Designing an antibody Fv against the sulfur carrier protein ThiS

The target is ThiS, a small sulfur carrier protein from Nitrospirota. Its binding site combines a largely hydrophobic patch of strands, the edge of a helix and nearby loop, and a glycine-rich C-terminal tail. All structures and binding outcomes here come from computation, not measurement.

Target sequence: MQVKINGKAEEISGGTVLDLLRAKKIEPQMVAVEVNDTMLDREHLATTSLNDGDRVEFLFYMGGGR

Starting Fv: VH: QVQLVQSGAEVKKPGASVKVSCKASGYNFARYETHWVRQAPGQGLEWMGRIFVKLDDIKYAPRLQDRVTMTRDTSTSTVYMELSSLRSEDTAVYYCARLNIEDDDYWGQGTTVTVSS VL: DVVMTQSPLSLPVTLGQPASISCKSSQSLVNDYGENLLNWFQQRPGQSPRRLIYWASNRDSGVPDRFSGSGSGTDFTLKISRVEAEDVGVYYCMQSLFIPLTFGQGTRLEIK

Co-folded model of the target and the binder:
Amino acid sequence: MQVKINGKAEEISGGTVLDLLRAKKIEPQMVAVEVNDTMLDREHLATTSLNDGDRVEFLFYMGGGR
Amino acid sequence: QVQLVQSGAEVKKPGASVKVSCKASGYNFARYETHWVRQAPGQGLEWMGRIFVKLDDIKYAPRLQDRVTMTRDTSTSTVYMELSSLRSEDTAVYYCARLNIEDDDYWGQGTTVTVSS
Amino acid sequence: DVVMTQSPLSLPVTLGQPASISCKSSQSLVNDYGENLLNWFQQRPGQSPRRLIYWASNRDSGVPDRFSGSGSGTDFTLKISRVEAEDVGVYYCMQSLFIPLTFGQGTRLEIK
Repeated sequence: MQVKINGKAEEISGGTVLDLLRAKKIEPQMVAVEVNDTMLDREHLATTSLNDGDRVEFLFYMGGGR
Repeated sequence: QVQLVQSGAEVKKPGASVKVSCKASGYNFARYETHWVRQAPGQGLEWMGRIFVKLDDIKYAPRLQDRVTMTRDTSTSTVYMELSSLRSEDTAVYYCARLNIEDDDYWGQGTTVTVSS
Repeated sequence: DVVMTQSPLSLPVTLGQPASISCKSSQSLVNDYGENLLNWFQQRPGQSPRRLIYWASNRDSGVPDRFSGSGSGTDFTLKISRVEAEDVGVYYCMQSLFIPLTFGQGTRLEIK
């Protein structure tokens, strides 16, 4: 399927937002994710499925979680 | 191209306040953290705090939290740092910076604030 | 606050010679995912700081490969394999795991 990630079209194998993060080797704690202009709660990363044509935005933290 | 431009040098008396601006261009500033870091003359770097505008998430260094306020103006892509109850030890160059683990960092040119009695 | 201790504080080096800077933290910088949130910055004379390395060992874009970072837990090292004239400046480590983010005291690198 094709999605837009931070404005760039990419071909992905599908699955959940968490599956996408794992495929890109992005740690879930270091990012906030917006799908189709909806900011996702962290607990919903594993249950939110991606569809062809979805718009995904990654907003990265520098750190400082503690 | 990414650029951070800060307001000009300021001279203040003890007890006054200063507000430093940091105007961002070349990127969507709301989707990145903006950090404030200061450097006293001949000294090292001190982190003051950061603002993540899109997430409405502001963190202050605890030792400064009673005196520092970070705000933004989305219409001008500008972040502000205000430091109140100034002391001579607040004399420093104040930097804003876009820091990110997936992209290069960018820093403003620095703003010299001098607090003298 | 996490205390970051650098050594040496002054580092005179002959051009082309290797250089090594140590950074020790008062607490482990390992997060829940095994990453070490230790960063290295360079400040050339009269300039704003610039990040060289994030999370112990990842070089930023445009940073020459003569710069390398290593270490884990509380002990970290920045190495320059062959010092060039443009490397003159002050080098800072910074931890980004704990609030407040804290810097080391800095290491001044000079050509002797």

Numbering is sequential along each chain. Binder residues are marked VH or VL, and unmarked residues belong to the target.

At the start, VH Phe52 and VH Leu55 together cover target Ala32, Met39, Leu59, Phe60 and Tyr61, while VH Arg31 and VH Lys54 pair with nearby glutamates. Both chains surround Met62, and the third VL loop holds the tail through backbone hydrogen bonds to Gly64 and Arg66. Each design is made from, and compared with, the best so far, called the incumbent.

Is the interaction with the target likely to be reinforced by VH R31H and VH I101K?

Result: No, it is likely left about as is, so the incumbent stays. VH His31 still touches Leu59 but lacks the arginine's salt bridges to Glu34 and Glu57. VH Lys101 rests against Phe60, which the isoleucine only grazed, and forms a backbone hydrogen bond with it. The gain and loss may offset each other.

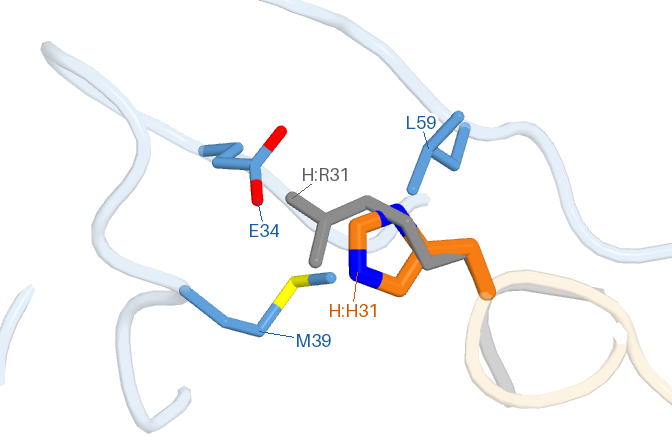
VH R31H near target Glu34, Met39 and Leu59, with the old binder laid onto the new pose, the old side chain gray, the new one orange and target residues blue. Only one of the repeated predictions is pictured each time, with dashes for its possible hydrogen bonds; only those that persist from model to model count as bonds in the text.

True or false: with VH N100D and VL I99S, the binder no longer binds the target as well as the incumbent.

Result: False; it is predicted to bind better, and both mutations carry forward. VH Asp100, like the asparagine, only brushes Phe60 and Met62. The smaller, polar VL Ser99 stays against Gly64 but lacks the isoleucine's backbone hydrogen bond to Arg66. These contacts do not explain the improvement.

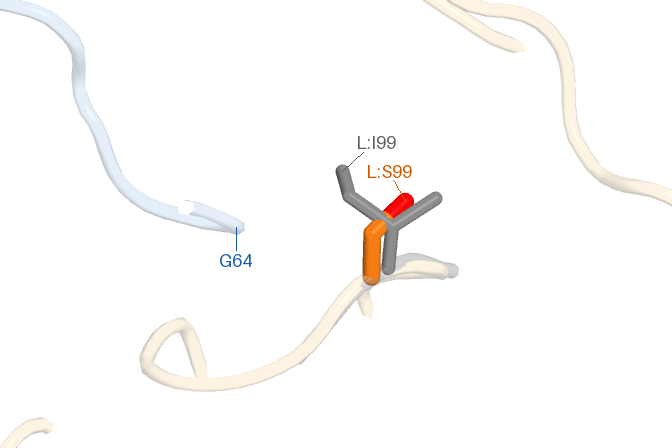
VL I99S beside target Gly64, with the old binder laid onto the new pose.

Does the variant with VH D100Y and VL L97N retain less affinity than the incumbent?

Result: Yes, it is predicted to retain far less. VH Tyr100 gains contact with Phe60, but VL Asn97 lets go of the tail, where the leucine lay against Arg66 and made backbone hydrogen bonds to Gly65 and Arg66. VH Leu55 also leaves Ala32 and Met39. The added aromatic contact apparently cannot cover these losses.

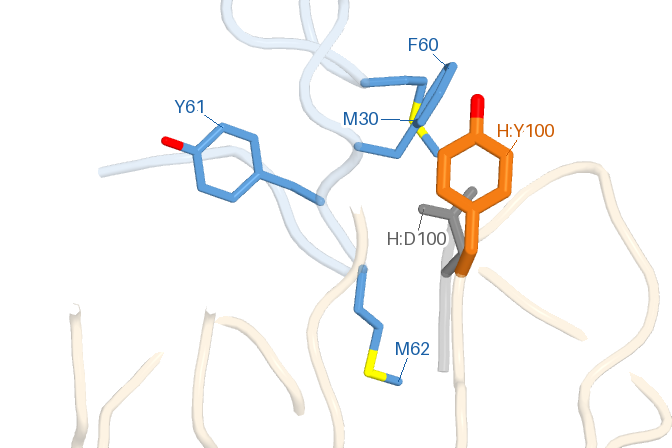
VH D100Y near target Met30, Phe60, Tyr61 and Met62, with the old binder laid onto the new pose.

Is VH I101Y with VL E35Q an upgrade over the incumbent for binding?

Result: Yes, it's a predicted upgrade and becomes the incumbent. VH Tyr101 keeps the isoleucine's contacts with Phe60 and Met62 and extends to Met30, plausibly because a broad ring suits this methionine-lined surface. VL Gln35 hydrogen-bonds to the backbone of Lys25, which the glutamate hardly reached; an amide can donate a hydrogen bond where a carboxylate cannot. Either mutation, or both, may be responsible.

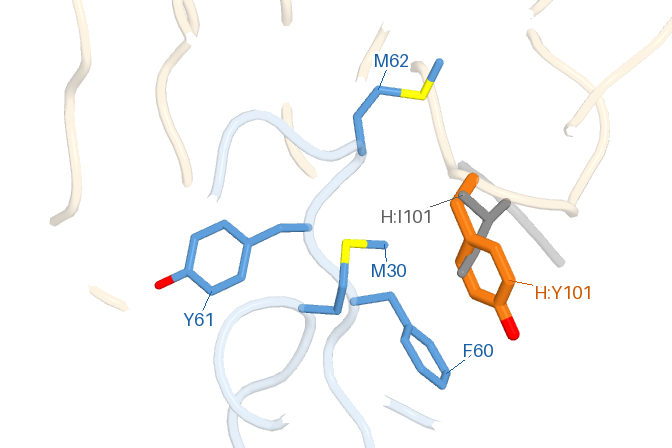
VH I101Y with target Met30, Phe60, Tyr61 and Met62.

If the binder carried VH F52L and VL F98H, would its binding get stronger?

Result: No, it is expected to weaken sharply instead. VH Leu52 keeps Leu59 and Tyr61 but misses Phe60. VL His98 gives up the phenylalanine's contact with Arg66, and VL Asp32 loses its salt bridge to that residue, although VH Asp57 gains one. Both phenyl rings may supply packing surface that their replacements lack.

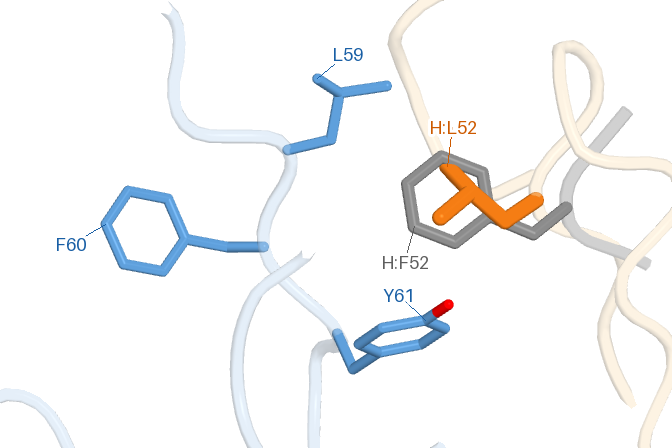
VH F52L with target Leu59, Phe60 and Tyr61.

Is the interaction likely to be reinforced by VH Y101L and VL Q35P?

Result: No, it is likely undermined severely. VH Leu101 touches only Phe60, where the tyrosine also spanned Met30 and Met62. VL Pro35, which has no hydrogen-bond donor, loses the bond to Lys25. Its loop neighbours lose contacts with Lys25 and Glu27, suggesting that proline reshapes the loop.

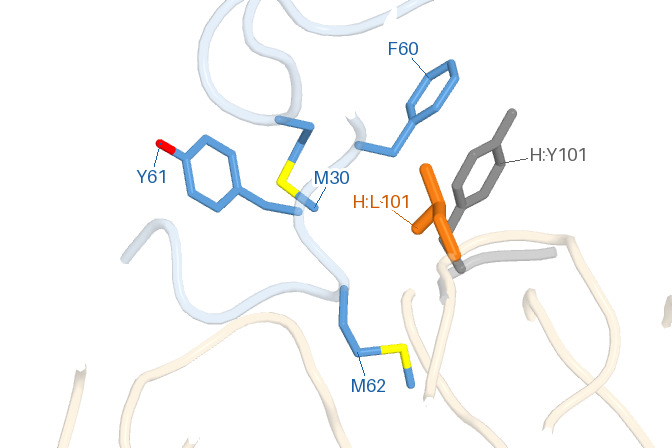
VH Y101L with target Met30, Phe60, Tyr61 and Met62.

True or false: with VH F52L and VL L97R, the binder no longer binds as well as the incumbent.

Result: True, it is modelled to bind less well. VH Leu52 holds Tyr61 but loses Leu59 and Phe60. VL Arg97 merely skims Gly64, and the backbone bonds to Gly65 and Arg66 disappear. A positive side chain may be unwelcome so near the target's own arginine.

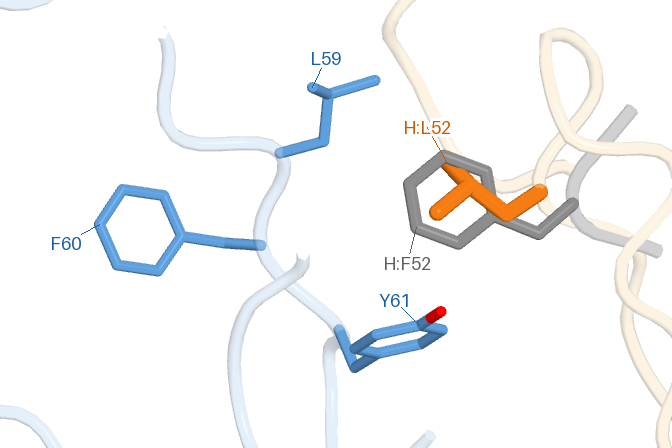
VH F52L beside target Leu59, Phe60 and Tyr61.

Does the variant with VL L37N and VL L97W retain less affinity than the incumbent?

Result: Yes, its computed affinity is lower. VL residue 37 makes only glancing contact with Met30 in either form. The bulky VL Trp97 trades the tail for Glu27, Gln29 and Met30, while VH Tyr101 loses Met30 and VL Gln35 loses its bond to Lys25. The new packing seems to come at the expense of existing contacts.

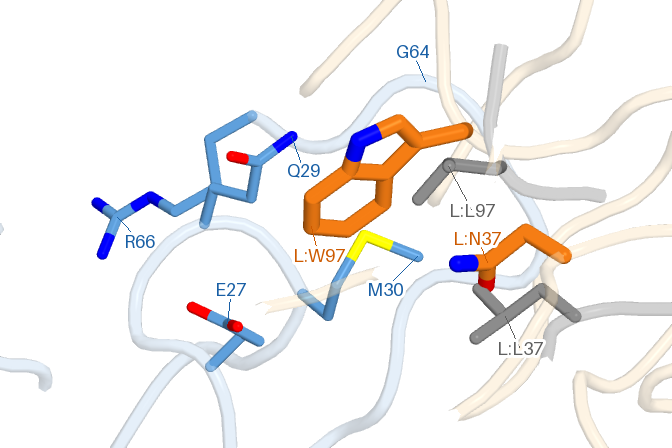
VL L97W and VL L37N with target Glu27, Gln29, Met30, Gly64 and Arg66.

Is VH E33L with VL L97Y an upgrade over the incumbent?

Result: No, it's a large predicted downgrade. VL Tyr97 keeps hold of Arg66 and adds a hydrogen bond there, though the bond to Gly65 goes. VH Leu33 still lies against Tyr61, but its nonpolar side chain cannot replace the glutamate's hydrogen bond to the Met62 backbone. That loss may matter even though VH His35 picks up a bond to the same residue.

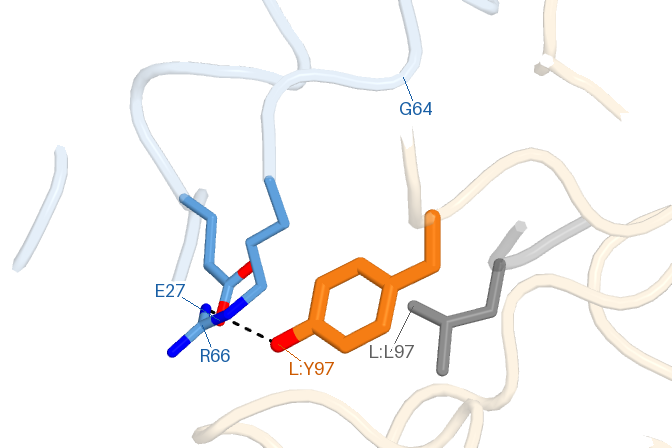
VL L97Y with target Glu27, Gly64 and Arg66.

If the binder carried VH D100N and VL D32S, would its binding get stronger?

Result: Yes, it is predicted to get stronger, and this design becomes the incumbent. VL Ser32 sacrifices a salt bridge to Arg66 but replaces a negative charge beside Glu27 with a hydrogen bond, probably relieving repulsion. The restored VH Asn100 settles against Phe60 and Tyr61, while VH Tyr101 gains Val31 and a backbone bond to Tyr61. The contributions of the two mutations cannot be separated.

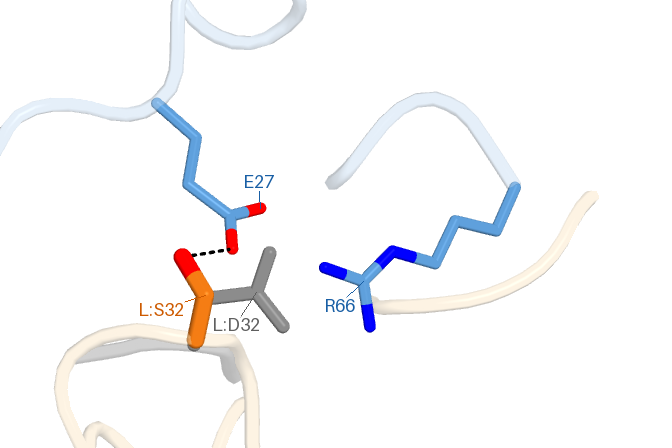
VL D32S with target Glu27 and Arg66.

Is the interaction likely to be reinforced by VL N39H and VL F98S?

Result: No, it is likely undermined. The larger VL His39 reaches Met62, but VH His35 loses that contact, and VH Asn100 leaves Phe60 and Tyr61. VL Ser98 no longer meets Arg66, perhaps because serine offers no flat face for an arginine to lie against.

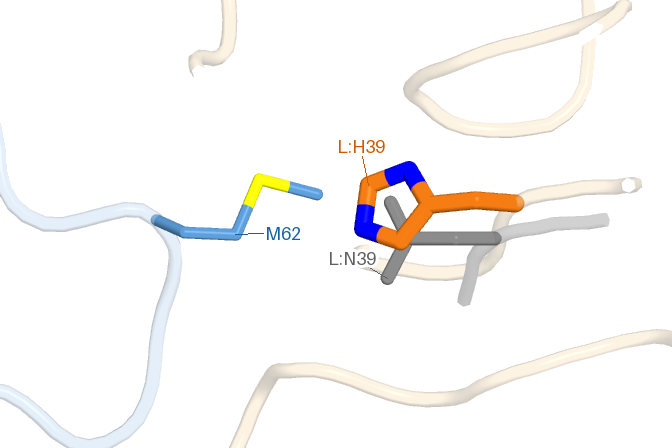
VL N39H beside target Met62.

True or false: with VH Y101D and VL L97R, the binder no longer binds as well as the incumbent.

Result: True, it is predicted to bind far less well. VH Asp101 loses the tyrosine's packing with Met30, Val31 and Phe60, along with the backbone bond to Tyr61. A short, charged side chain is probably a poor match for this hydrophobic patch. VL Arg97 bonds to the Gly64 backbone but releases Arg66.

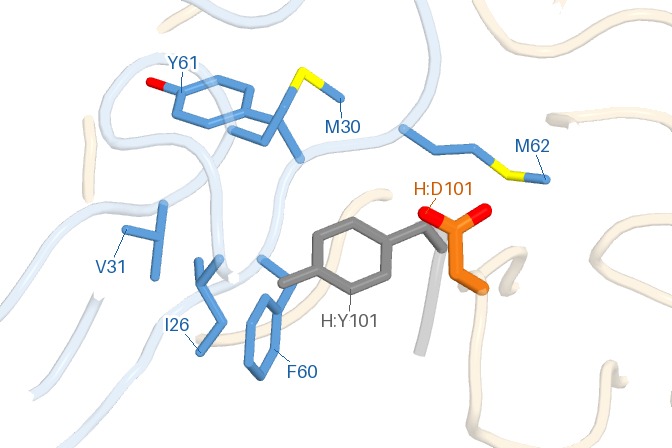
VH Y101D with target Ile26, Met30, Val31, Phe60, Tyr61 and Met62.

Does the variant with VH D57I and VL F98E retain less affinity than the incumbent?

Result: Yes, it is expected to retain much less. VL Glu98 stays against Arg66 and adds a salt bridge. However, VH Ile57 cannot make the aspartate's hydrogen bond to Tyr61, and VH Tyr101 slips off Met30 and Val31. Charge pairs compete with water, which may be why the new one fails to compensate.

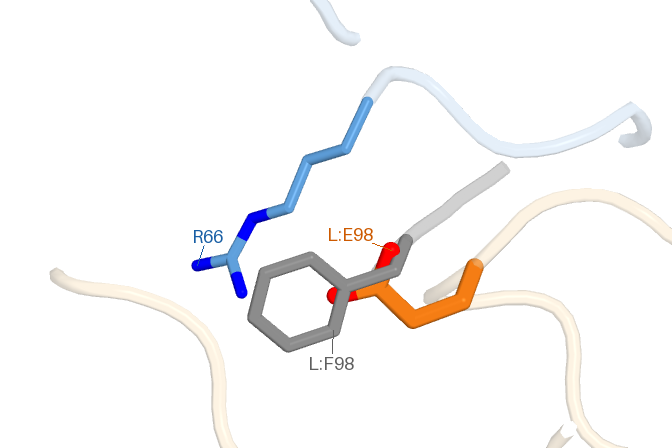
VL F98E beside target Arg66.

Is VH R31H with VL L101N an upgrade over the incumbent?

Result: No, it's a steep downgrade in predicted binding. VH His31 keeps Leu59 but loses the salt bridge to Glu34, and VL Asn101 loses the leucine's faint contact with Met62 and Gly63. VH R31H was tolerated earlier alongside VH I101K, so either its cost depends on context or VL Leu101 matters more than its contacts suggest.

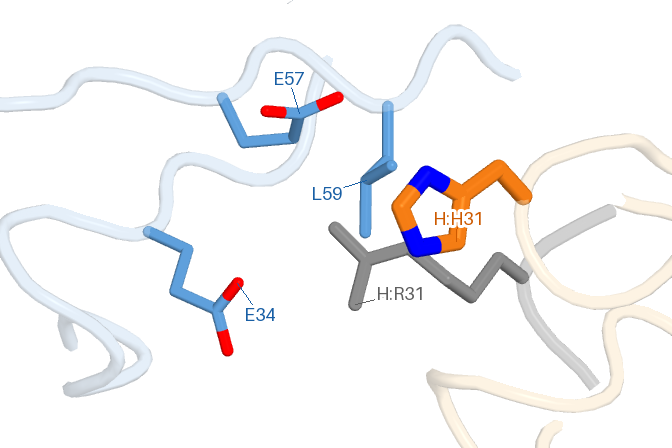
VH R31H with target Glu34, Glu57 and Leu59.

If the binder carried VH F52L and VH D103L, would its binding get stronger?

Result: No, modelled binding weakens greatly instead. VH Leu52 makes no lasting contact where the ring covered Leu59 and Tyr61, and VH Leu103 loses the aspartate's slight touch on Phe60. Every design with VH F52L falls behind and loses the contact between VH Leu55 and Ala32. This suggests that the ring supports its loop, although the mutation never appears alone.

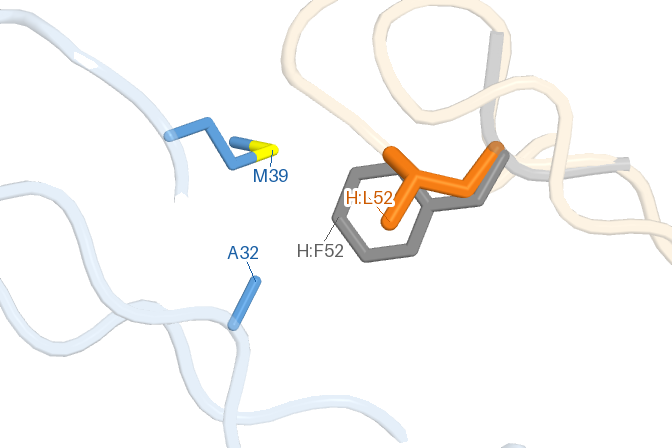
VH F52L with target Ala32 and Met39, with the old binder laid onto the new pose.

Is the interaction likely to be reinforced by VH N100E and VL L97R?

Result: No, it is likely undermined. VH Glu100 loses the asparagine's packing with Phe60 and Tyr61, and neighbouring VH Tyr101 loses Met30, Val31 and its backbone bond to Tyr61. VL Arg97 again releases Arg66. The hold on both the hydrophobic patch and the tail appears to suffer.

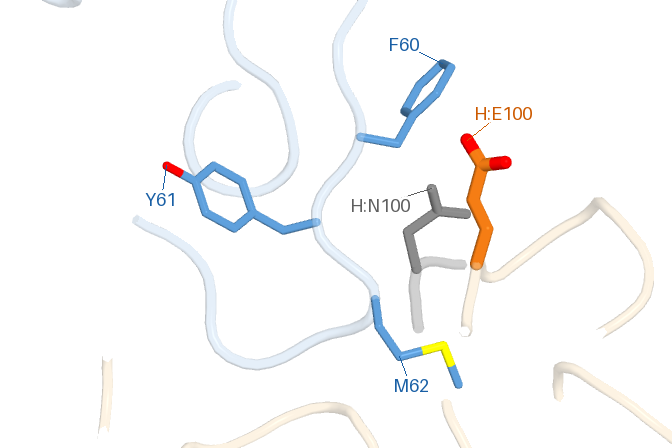
VH N100E with target Phe60, Tyr61 and Met62.

The best design overall carries VH I101Y with VL D32S, VL E35Q and VL I99S, and VH residue 100 is back to asparagine. It is predicted to bind far better than the start, and its interface is modelled with confidence.

Final Fv: VH: QVQLVQSGAEVKKPGASVKVSCKASGYNFARYETHWVRQAPGQGLEWMGRIFVKLDDIKYAPRLQDRVTMTRDTSTSTVYMELSSLRSEDTAVYYCARLNYEDDDYWGQGTTVTVSS VL: DVVMTQSPLSLPVTLGQPASISCKSSQSLVNSYGQNLLNWFQQRPGQSPRRLIYWASNRDSGVPDRFSGSGSGTDFTLKISRVEAEDVGVYYCMQSLFSPLTFGQGTRLEIK

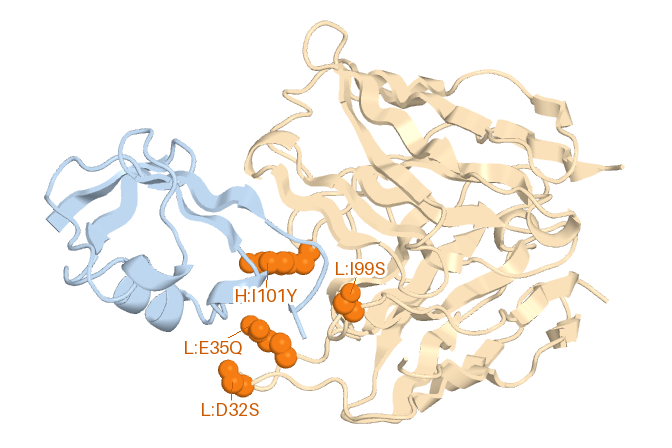
The final complex, with the target pale blue, the binder pale orange and side chains that differ from the start as orange spheres.

What does this target want from a binder? Because the mutations come in pairs, preferences at single positions are inferences. On the hydrophobic patch, the predictions favor aromatic rings: VH Phe52 against Leu59 and Tyr61, and VH Tyr101 against Met30, Val31 and Phe60, supported by VH Leu55 and a neutral VH Asn100. Around it they favor polar partners, with VH Arg31 for Glu34, VH Glu33 for the Met62 backbone and VH Asp57 for Tyr61.

Near Lys25 and Glu27, the predictions favor uncharged hydrogen-bonding side chains, as in VL Ser32 and VL Gln35. Along the tail they favor backbone pairing through VL Ser96, VL Leu97 and VL Ser99, with VL Phe98 against Arg66. They disfavor shrinking the aromatic rings, placing an acid at VH 101 or proline at VL 35, replacing VL Leu97, and gaining a new contact at the cost of the surrounding ones.